Designing an antibody against a YjcQ family protein

The target is a YjcQ family protein from Bacillota: MAKNDYYTVVYYVLSYLYECLKAGQKPKREILDLSTYPEKISDEYLIYIYKNLTNDKYLDGITFVSLPRLGIDKNLEYFKNYEDAVITPKGIEFLQENSLMRKAYDIVKDFKPW

The starting antibody Fv, with its heavy chain (HC) and light chain (LC) each numbered sequentially: VH: QVQLQESGPGLVKPSETLSLTCTVSGGSVSYLFSDWGWIRQPPGKGLEWIGSIHVFGFTKYNPSLKSRVTISVDTSKNQFSLKMNSMTAADTAVYYCARIDYWRRRRGSRGRSSYFDYWGQGTLVTVSS VL: QSALTQPPSVSGAPGQRVAISCTGSSANIGAGYAVHWYQQLPRTAPKLLIYGNNKRPSGVPDRFSGSQSGTSASLVITGLQPEDEADYFCQSWDDSLKADVFGTGTKVTVL

Computed backbone of the complex, before any changes:
């Protein structure tokens, strides 16, 4: 399983949010937008990941934005309000019960950013 | 400051199961980026890693012991435990619990760099008829 | 045969420098796994002394230093003190054994 594998990134994001929740602290944007991630994550992949996390109900609090661009067919897409992100009980359950999360933990623990 | 304390019987009969508990204070077994481990030391000898657990139940065991070892965690008591089946005289040792942390490199790291940053005082377990 | 081998004993007078070797292989130190060191005072539990080859935890005096080269590592104690009389163990991961491994241990005697 690679550092940029979907489940590795999901573990990184959700485990960070869970520690923030337990500590009563807001998450940092630069961790959640993956700008500090050990490997480069494209904007398209970042959007894909957070769309799935939101649709699967693993996290709440962030806002999806889609804006038209002059002379370009595809809209500008991004998430905002990362500091308002919170893991849900469903996200906590996913972290604990999925066998892929074990493999993801083994990768993330070697480069934990926080 | 994290403190660990082993508890359990000091004497075990051959073929029976050892059961030890480690109580954690000044920290939480629920912290997602620490593991919790067991290490033993036969009298006058060196250290042998037994295994570890993460709060989500992710275990790793020394392959030489894996068939007889179970490690578990109880978040409600802030404890983790060791069970070792089929004890023999060769299993006589001081048993330590410890917190495991990971040395991190952002790039070029080649897998595991775990270390044991806090240790319990140890408990002697003697296997004797 | 141990995966990490240390000399059984070293000795020095107060104020002197002693060095403890930890000899591994391509399956552990030579594979790039970090080396960690523990001090075990008489009748006590081990205590973390050095992690990540050369980093000292808070509270460990700077007269303790670690290094790694090739398949081996070294712990150096400068300005040797009577309280440094203890057993010292190195530790790393071993790919062949699929386990954390500890060195054979070195007794440091202060003369």
């Amino acid at each position: 399983m690679a550092k940029n594998d979907y489940y590795t990134v999901v573990y990184y994001v959700l485990s960070y949010l869970y520690e923030c929740l337990k500590a009563g602290q807001k998450p940092k944007r630069e961790i959640l937008d993956l700008s500090t991630y050990p490997e480069k994550i494209s904007d398209e992949y970042l959007i894909y990941i957070y769309k799935n996390l939101t649709n699967d109900k693993y996290l709440d609090g962030i806002t999806f934005v889609s804006l038209p661009r002059l002379g370009i067919d595809k809209n500008l897409e991004y998430f905002k309000n990362y500091e308002d992100a919170v893991i849900t009980p469903k996200g906590i359950e996913f972290l604990q019960e999925n066998s892929l999360m074990r493999k993801a933990y083994d990768i993330v623990k070697d480069f934990k950013p926080w | 400051q994290v403190q660990l304390q082993e508890s359990g019987p000091g004497l075990v009969k051959p073929s029976e199961t050892l059961s030890l508990t480690c109580t954690v204070s000044g920290g939480s077994v629920s912290y997602l980026f620490s593991d919790w481990g067991w290490i033993r030391q036969p009298p006058g000898k060196g250290l042998e890693w037994i295994g570890s657990i993460h709060v989500f139940g992710f275990t790793k065991y020394n392959p030489s012991l894996k068939s007889r070892v179970t490690i578990s965690v109880d978040t409600s008591k802030n404890q983790f435990s060791l069970k070792m089946n089929s004890m023999t005289a060769a299993d006589t040792a001081v048993y330590y619990c410890a917190r495991i942390d990971y040395w991190r490199r952002r790039r070029g790291s080649r897998g595991r760099s775990s270390y044991f940053d806090y240790w319990g005082q140890g408990t002697l377990v003697t296997v004797s008829s | 045969q141990s995966a990490l081998t240390q000399p059984p004993s070293v000795s020095g007078a107060p104020g002197q420098r002693v060095a403890i070797s930890c000899t591994g292989s391509s399956a552990n130190i030579g594979a790039g796994y970090a080396v960690h060191w523990y001090q075990q005072l008489p009748r006590t539990a081990p205590k973390l002394l050095i992690y990540g080859n050369n980093k000292r935890p808070s509270g460990v005096p700077d007269r303790f230093s670690g290094s790694q080269s090739g398949t081996s590592a070294s712990l150096v104690i400068t300005g040797l003190q009577p309280e440094d009389e203890a057993d010292y163990f190195c530790q790393s991961w071993d790919d062949s054994l699929k386990a954390d491994v500890f060195g054979t241990g070195t007794k440091v005697t202060v003369l």

All structures and effects on binding here come from prediction, not measurement.

Q: Is the binder weaker or stronger with S to G at HC position 114 and K to D at LC position 98?

A: Stronger, by prediction, so both mutations are kept. Neither CDR3 position holds a steady target contact before or after, and HC R104 loses its contacts with target F111 and P113 and its hydrogen bond to target K112. The contacts do not explain the gain.

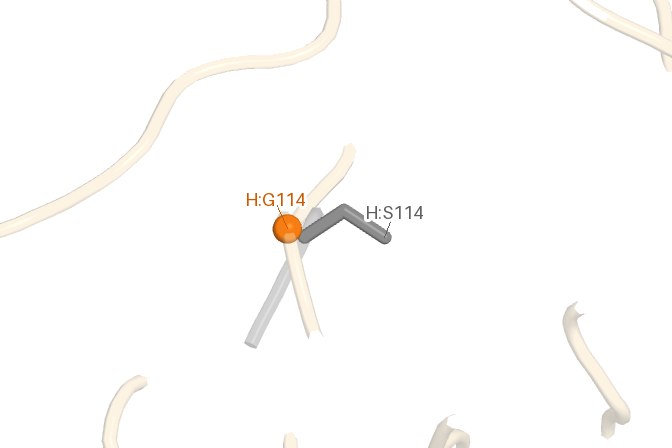
S to G at HC position 114, with no target residue near enough to draw; close-ups show old side chains gray, new ones orange and target residues blue. The close-ups each come from a single predicted structure, whose polar contacts are dashed; the description keeps to bonds found in a majority of the models.

Q: Is there any binding benefit from W to G at HC position 103?

A: No predicted benefit and no harm, so the best design so far stands. This CDR-H3 tryptophan only grazes target D110, and glycine only grazes target K112. The large ring appears dispensable.

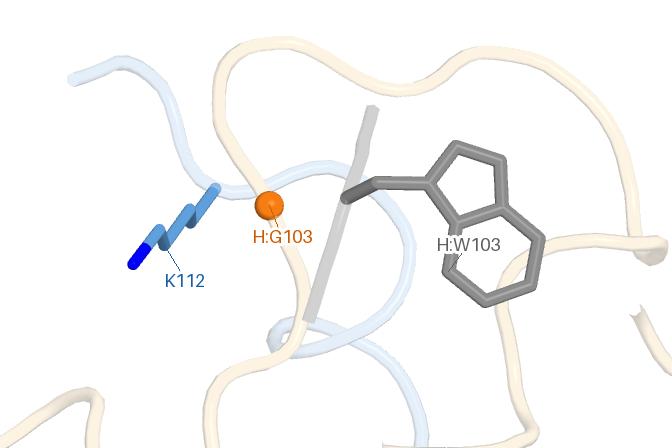
W to G at HC position 103, beside target K112.

Q: Would HC mutations S to Q at position 34, W to G at 103 and R to D at 110 bind less well than the best design so far?

A: No, the design is predicted to bind better, and all three are kept. HC G103 and R105 now hydrogen-bond through their backbones to target K112, although HC D101 loses its salt bridge there. HC Q34, like the serine, only brushes target Y105. Glycine alone was neutral, so the gain seems to need at least one of the other mutations.

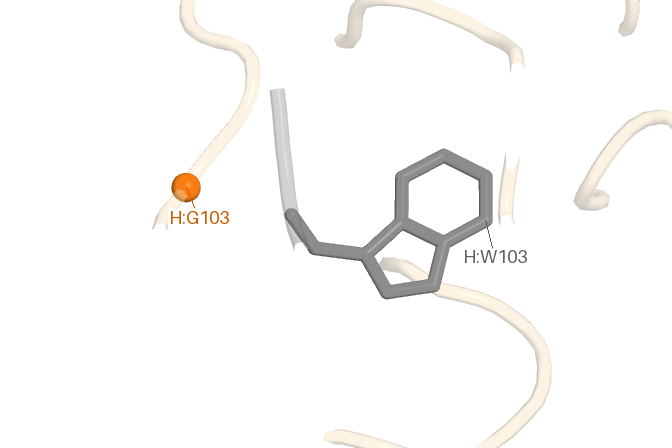
W to G at HC position 103, with no target residue near enough to draw.

Q: Weaker or stronger with R to K at both HC positions 104 and 105?

A: Neither, in the model, and the arginines stay. HC K104 still rests against target P113 and W114, though its hydrogen bond to P113 is gone. HC K105 keeps the contact with target F111 and the backbone bond to target K112. Either long, basic side chain seems to serve.

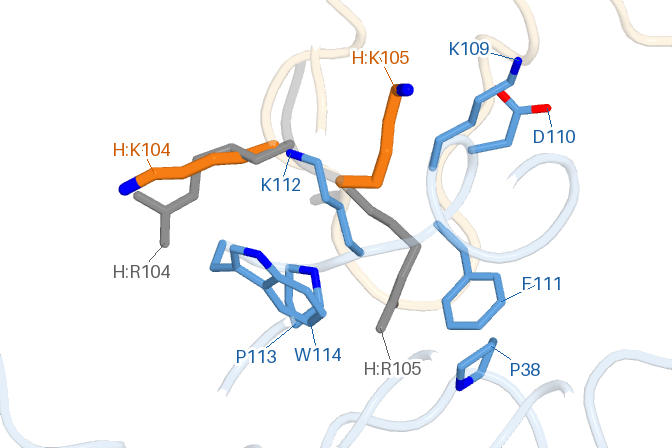
R to K at HC positions 104 and 105, with target residues including F111, K112, P113 and W114.

Q: Does binding benefit from F to Y at HC position 58 and S to A at HC position 113?

A: Yes, there is a predicted benefit, and both are carried forward. In CDR-H2, tyrosine lies against target R102 and Y105 as phenylalanine did, with no new hydrogen bond. HC position 113 still just skims target D110. The contacts offer no clear cause.

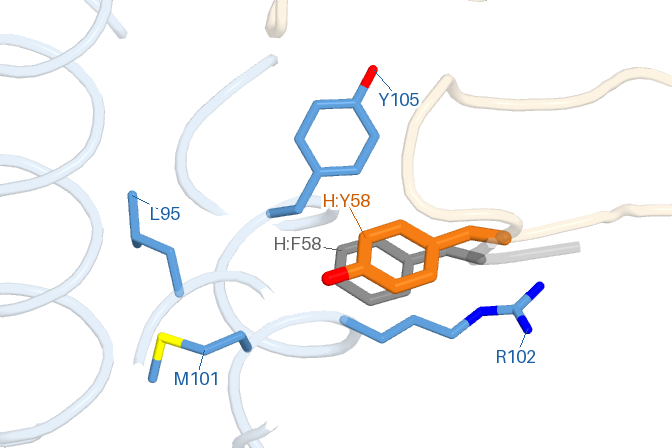
F to Y at HC position 58, with target L95, M101, R102 and Y105.

Q: Would HC mutations Y to E at position 31, L to S at 32 and T to E at 59 bind less well?

A: Yes, far less well by prediction, so they are dropped. In CDR-H1, HC E31 puts a negative charge beside target E19, where the tyrosine ring lay. HC S32 adds hydrogen bonds but gives up leucine's contacts with target S15 and Y18. Repulsion and lost packing probably outweigh the new salt bridge from HC E59 to target R102.

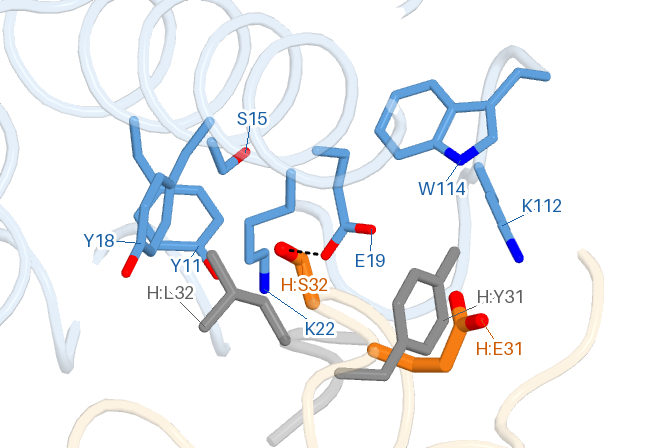
Y to E at HC position 31 and L to S at 32, with target residues including S15, Y18 and E19.

Q: Weaker or stronger with HC mutations Q to E at position 34, R to L at 105 and A to Y at 113?

A: Much weaker, the prediction says, and none is kept. HC L105 loses arginine's contact with target F111 and the backbone bond to target K112, while HC positions 34 and 113 remain marginal. Losing that grip on the target's tail is a plausible cause, though it is not tested alone.

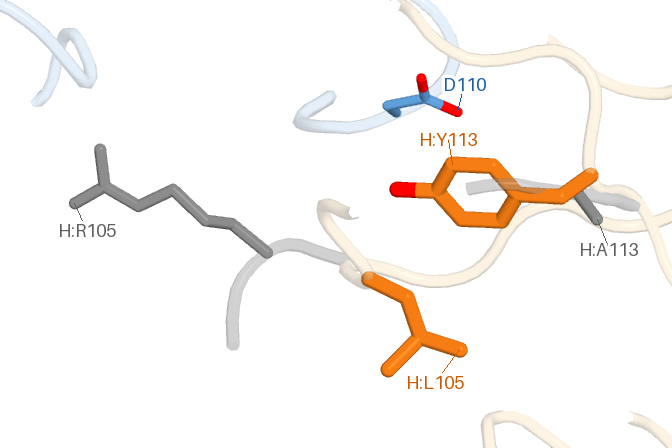
R to L at HC position 105 and A to Y at 113 near target D110, with the old binder laid onto the new pose.

Q: Is there any benefit from Y to N at LC position 33?

A: Yes, a predicted one, and this becomes the best design so far. Neither residue at this CDR-L1 position steadily touches the target. However, HC R112 gains salt bridges to target D106 and D110, while HC F33 leaves target Y105, V108 and K109. The smaller side chain may act indirectly, letting CDR-H3 settle differently.

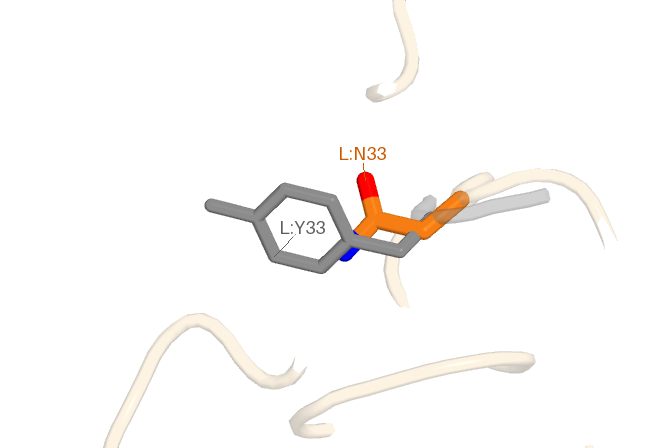
Y to N at LC position 33, with no target residue near enough to draw.

Q: Would HC mutations Y to F at position 31, Q to L at 34 and G to V at 103 bind less well?

A: Yes, predicted binding falls sharply, and they are discarded. HC F31 hardly reaches target E19, HC L34 stays peripheral, and HC V103 lacks glycine's backbone bond to target K112. Branched valine may hinder the loop shape that bond needs.

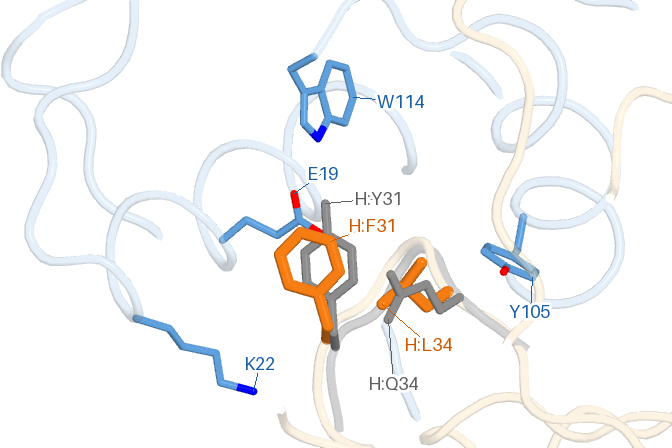
Y to F at HC position 31 and Q to L at 34, with target E19, K22, Y105 and W114.

Q: Weaker or stronger with HC mutations L to A at position 32, Y to H at 102 and R to S at 104?

A: Far weaker in the model, so the best design so far stands. HC A32 no longer reaches target S15 and Y18, and HC S104 loses target P113. HC H102 trades a hydrogen bond to target K109 for one to target D110. Shorter side chains probably cover too little surface, but the blame cannot be divided.

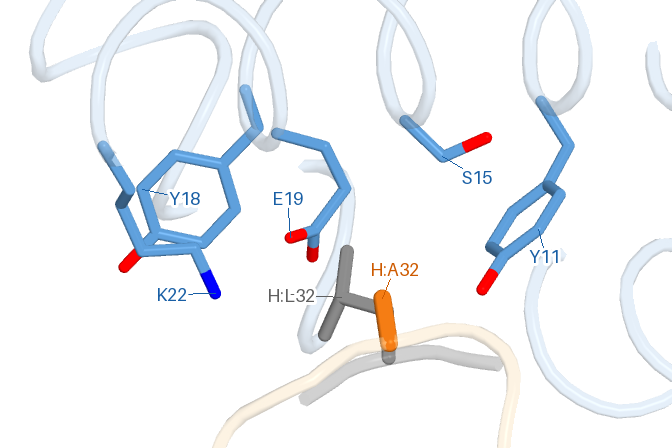
L to A at HC position 32, with target Y11, S15, Y18, E19 and K22.

Q: Any benefit from F to V at HC position 33 and Y to W at HC position 58?

A: None. The pair is a large predicted liability and is dropped. HC F33 spans target Y11, S15, E19, K112 and W114; valine keeps only K112 of these and shifts toward target Y105 and K109. HC W58 retains tyrosine's partners, which makes the lost ring at HC position 33 the likelier cause.

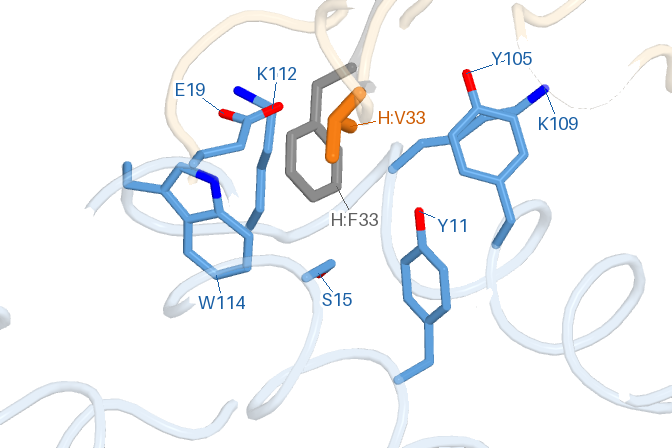
F to V at HC position 33, with target residues including Y11, S15, E19, K112 and W114.

Q: Would G to W at HC position 103 and A to Q at HC position 113 bind less well?

A: Yes, much less well by prediction, and neither is kept. HC Q113 preserves a backbone bond to target D110, but HC positions 103 and 105 lose theirs to target K112. Removing tryptophan was neutral earlier, so any cost of restoring it probably depends on the mutations made since.

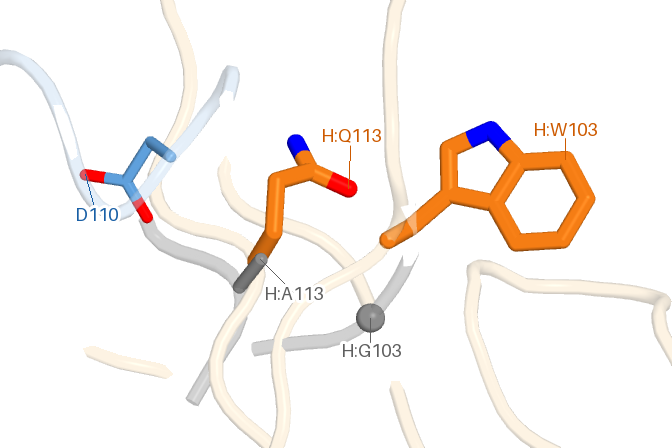
G to W at HC position 103 and A to Q at 113, near target D110.

Q: Weaker or stronger with L to K at HC position 32?

A: Far weaker, as modelled, so leucine stays. Lysine might seem a partner for target E19, yet it abandons target S15, Y18 and E19 and only skims target Q96 and Y105. HC S30 also loses its backbone bond to target K22. Together with the serine and alanine designs, this suggests the site needs hydrophobic bulk.

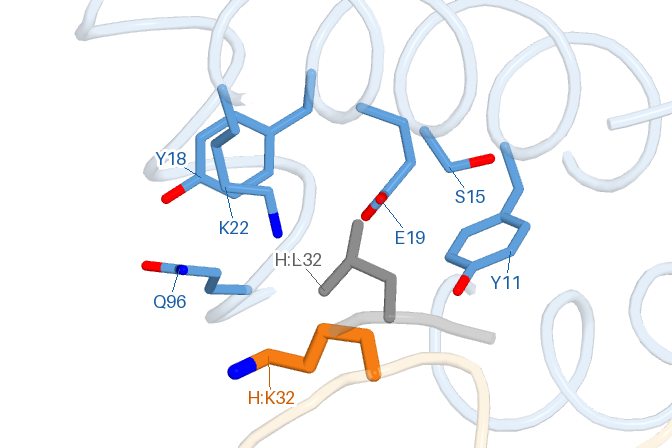
L to K at HC position 32, with target residues including S15, Y18, E19 and Q96.

Q: Does binding benefit from R to Q at HC position 112?

A: No, it is a predicted liability, and arginine stays. Glutamine touches target D110 but loses the salt bridges to target D106 and D110 and the hydrogen bond to the D106 backbone. This acidic patch appears to reward a positive charge.

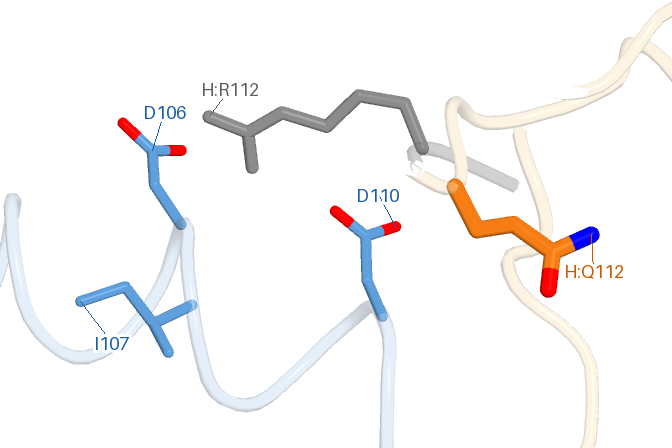
R to Q at HC position 112, with target D106, I107 and D110.

Q: Would F to N at HC position 56 and D to E at HC position 110 bind less well?

A: Yes, less well by prediction, and both are dropped. HC E110 keeps the salt bridge that aspartate by now makes with target K3. HC N56 leaves target L95 and Q96 for target R102, and HC L32 loses target Y18. The missing aromatic ring is the more likely cause.

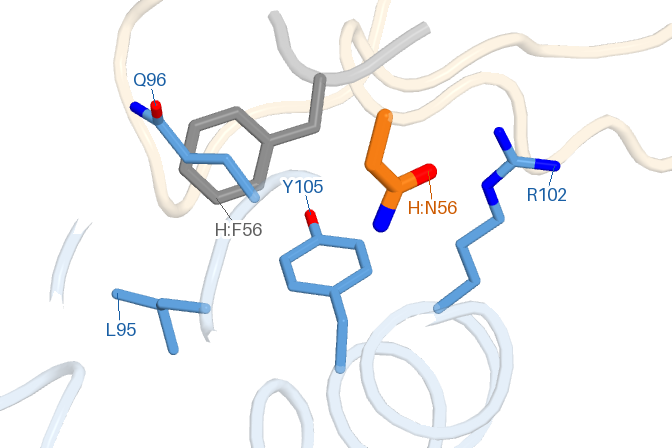
F to N at HC position 56, with target L95, Q96, R102 and Y105.

Q: Weaker or stronger with F to L at HC position 56 and Y to H at HC position 102?

A: Much weaker in prediction, so neither is kept. HC L56 holds target Q96 and reaches target Y11 but loses target L95. HC H102 again gives up the hydrogen bond to target K109, and HC Y58 and T59 release target R102. Either mutation could be responsible.

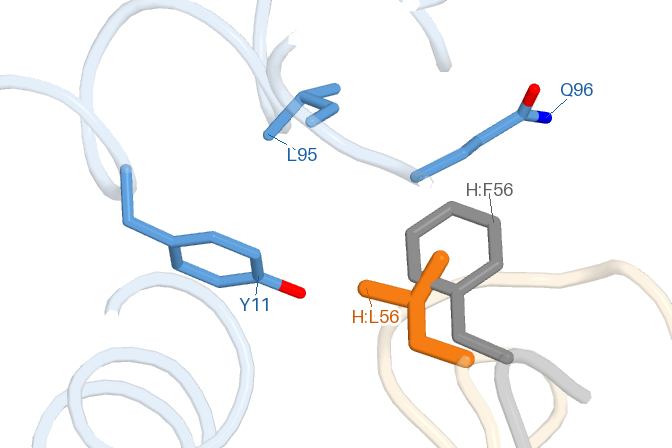
F to L at HC position 56, with target Y11, L95 and Q96.

The best design overall is the one completed by Y to N at LC position 33, and it is predicted to bind far better than the start. It also carries LC D98 and HC Q34, Y58, G103, D110, A113 and G114.

Its sequence is: VH: QVQLQESGPGLVKPSETLSLTCTVSGGSVSYLFQDWGWIRQPPGKGLEWIGSIHVFGYTKYNPSLKSRVTISVDTSKNQFSLKMNSMTAADTAVYYCARIDYGRRRRGSDGRAGYFDYWGQGTLVTVSS VL: QSALTQPPSVSGAPGQRVAISCTGSSANIGAGNAVHWYQQLPRTAPKLLIYGNNKRPSGVPDRFSGSQSGTSASLVITGLQPEDEADYFCQSWDDSLDADVFGTGTKVTVL

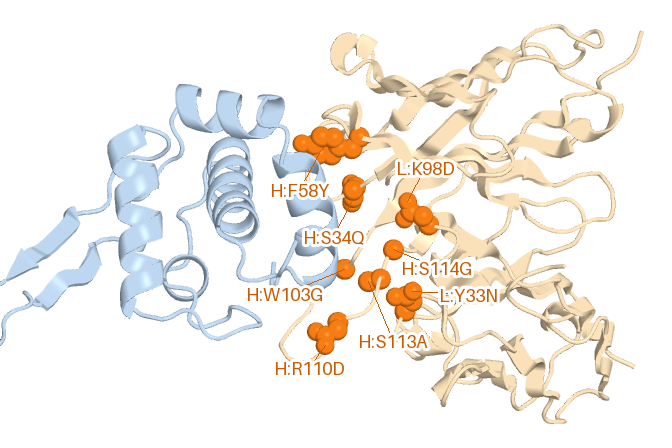
The final complex, with the target pale blue, the binder pale orange and side chains that differ from the start as orange spheres.

What does this target want? The predictions favor an interface carried by the heavy chain, with hydrophobic and aromatic side chains against the target's helices: HC Y31, L32 and F33 around target S15, Y18 and E19, HC F56 at target L95, and HC Y58 at target R102 and Y105. They favor arginine at HC position 112 for target D106 and D110, and tyrosine at HC position 102 for target K109. Along the target's tail, from F111 to W114, they favor glycine at HC position 103 and arginine or lysine at HC positions 104 and 105. The evidence is most direct for HC L32, HC R112 and the indirectly acting LC N33, each tested alone.

The predictions argue against shrinking or charging the hydrophobic anchors, placing an acid beside target E19, neutralizing HC R112, or disturbing the backbone bonds to target K112.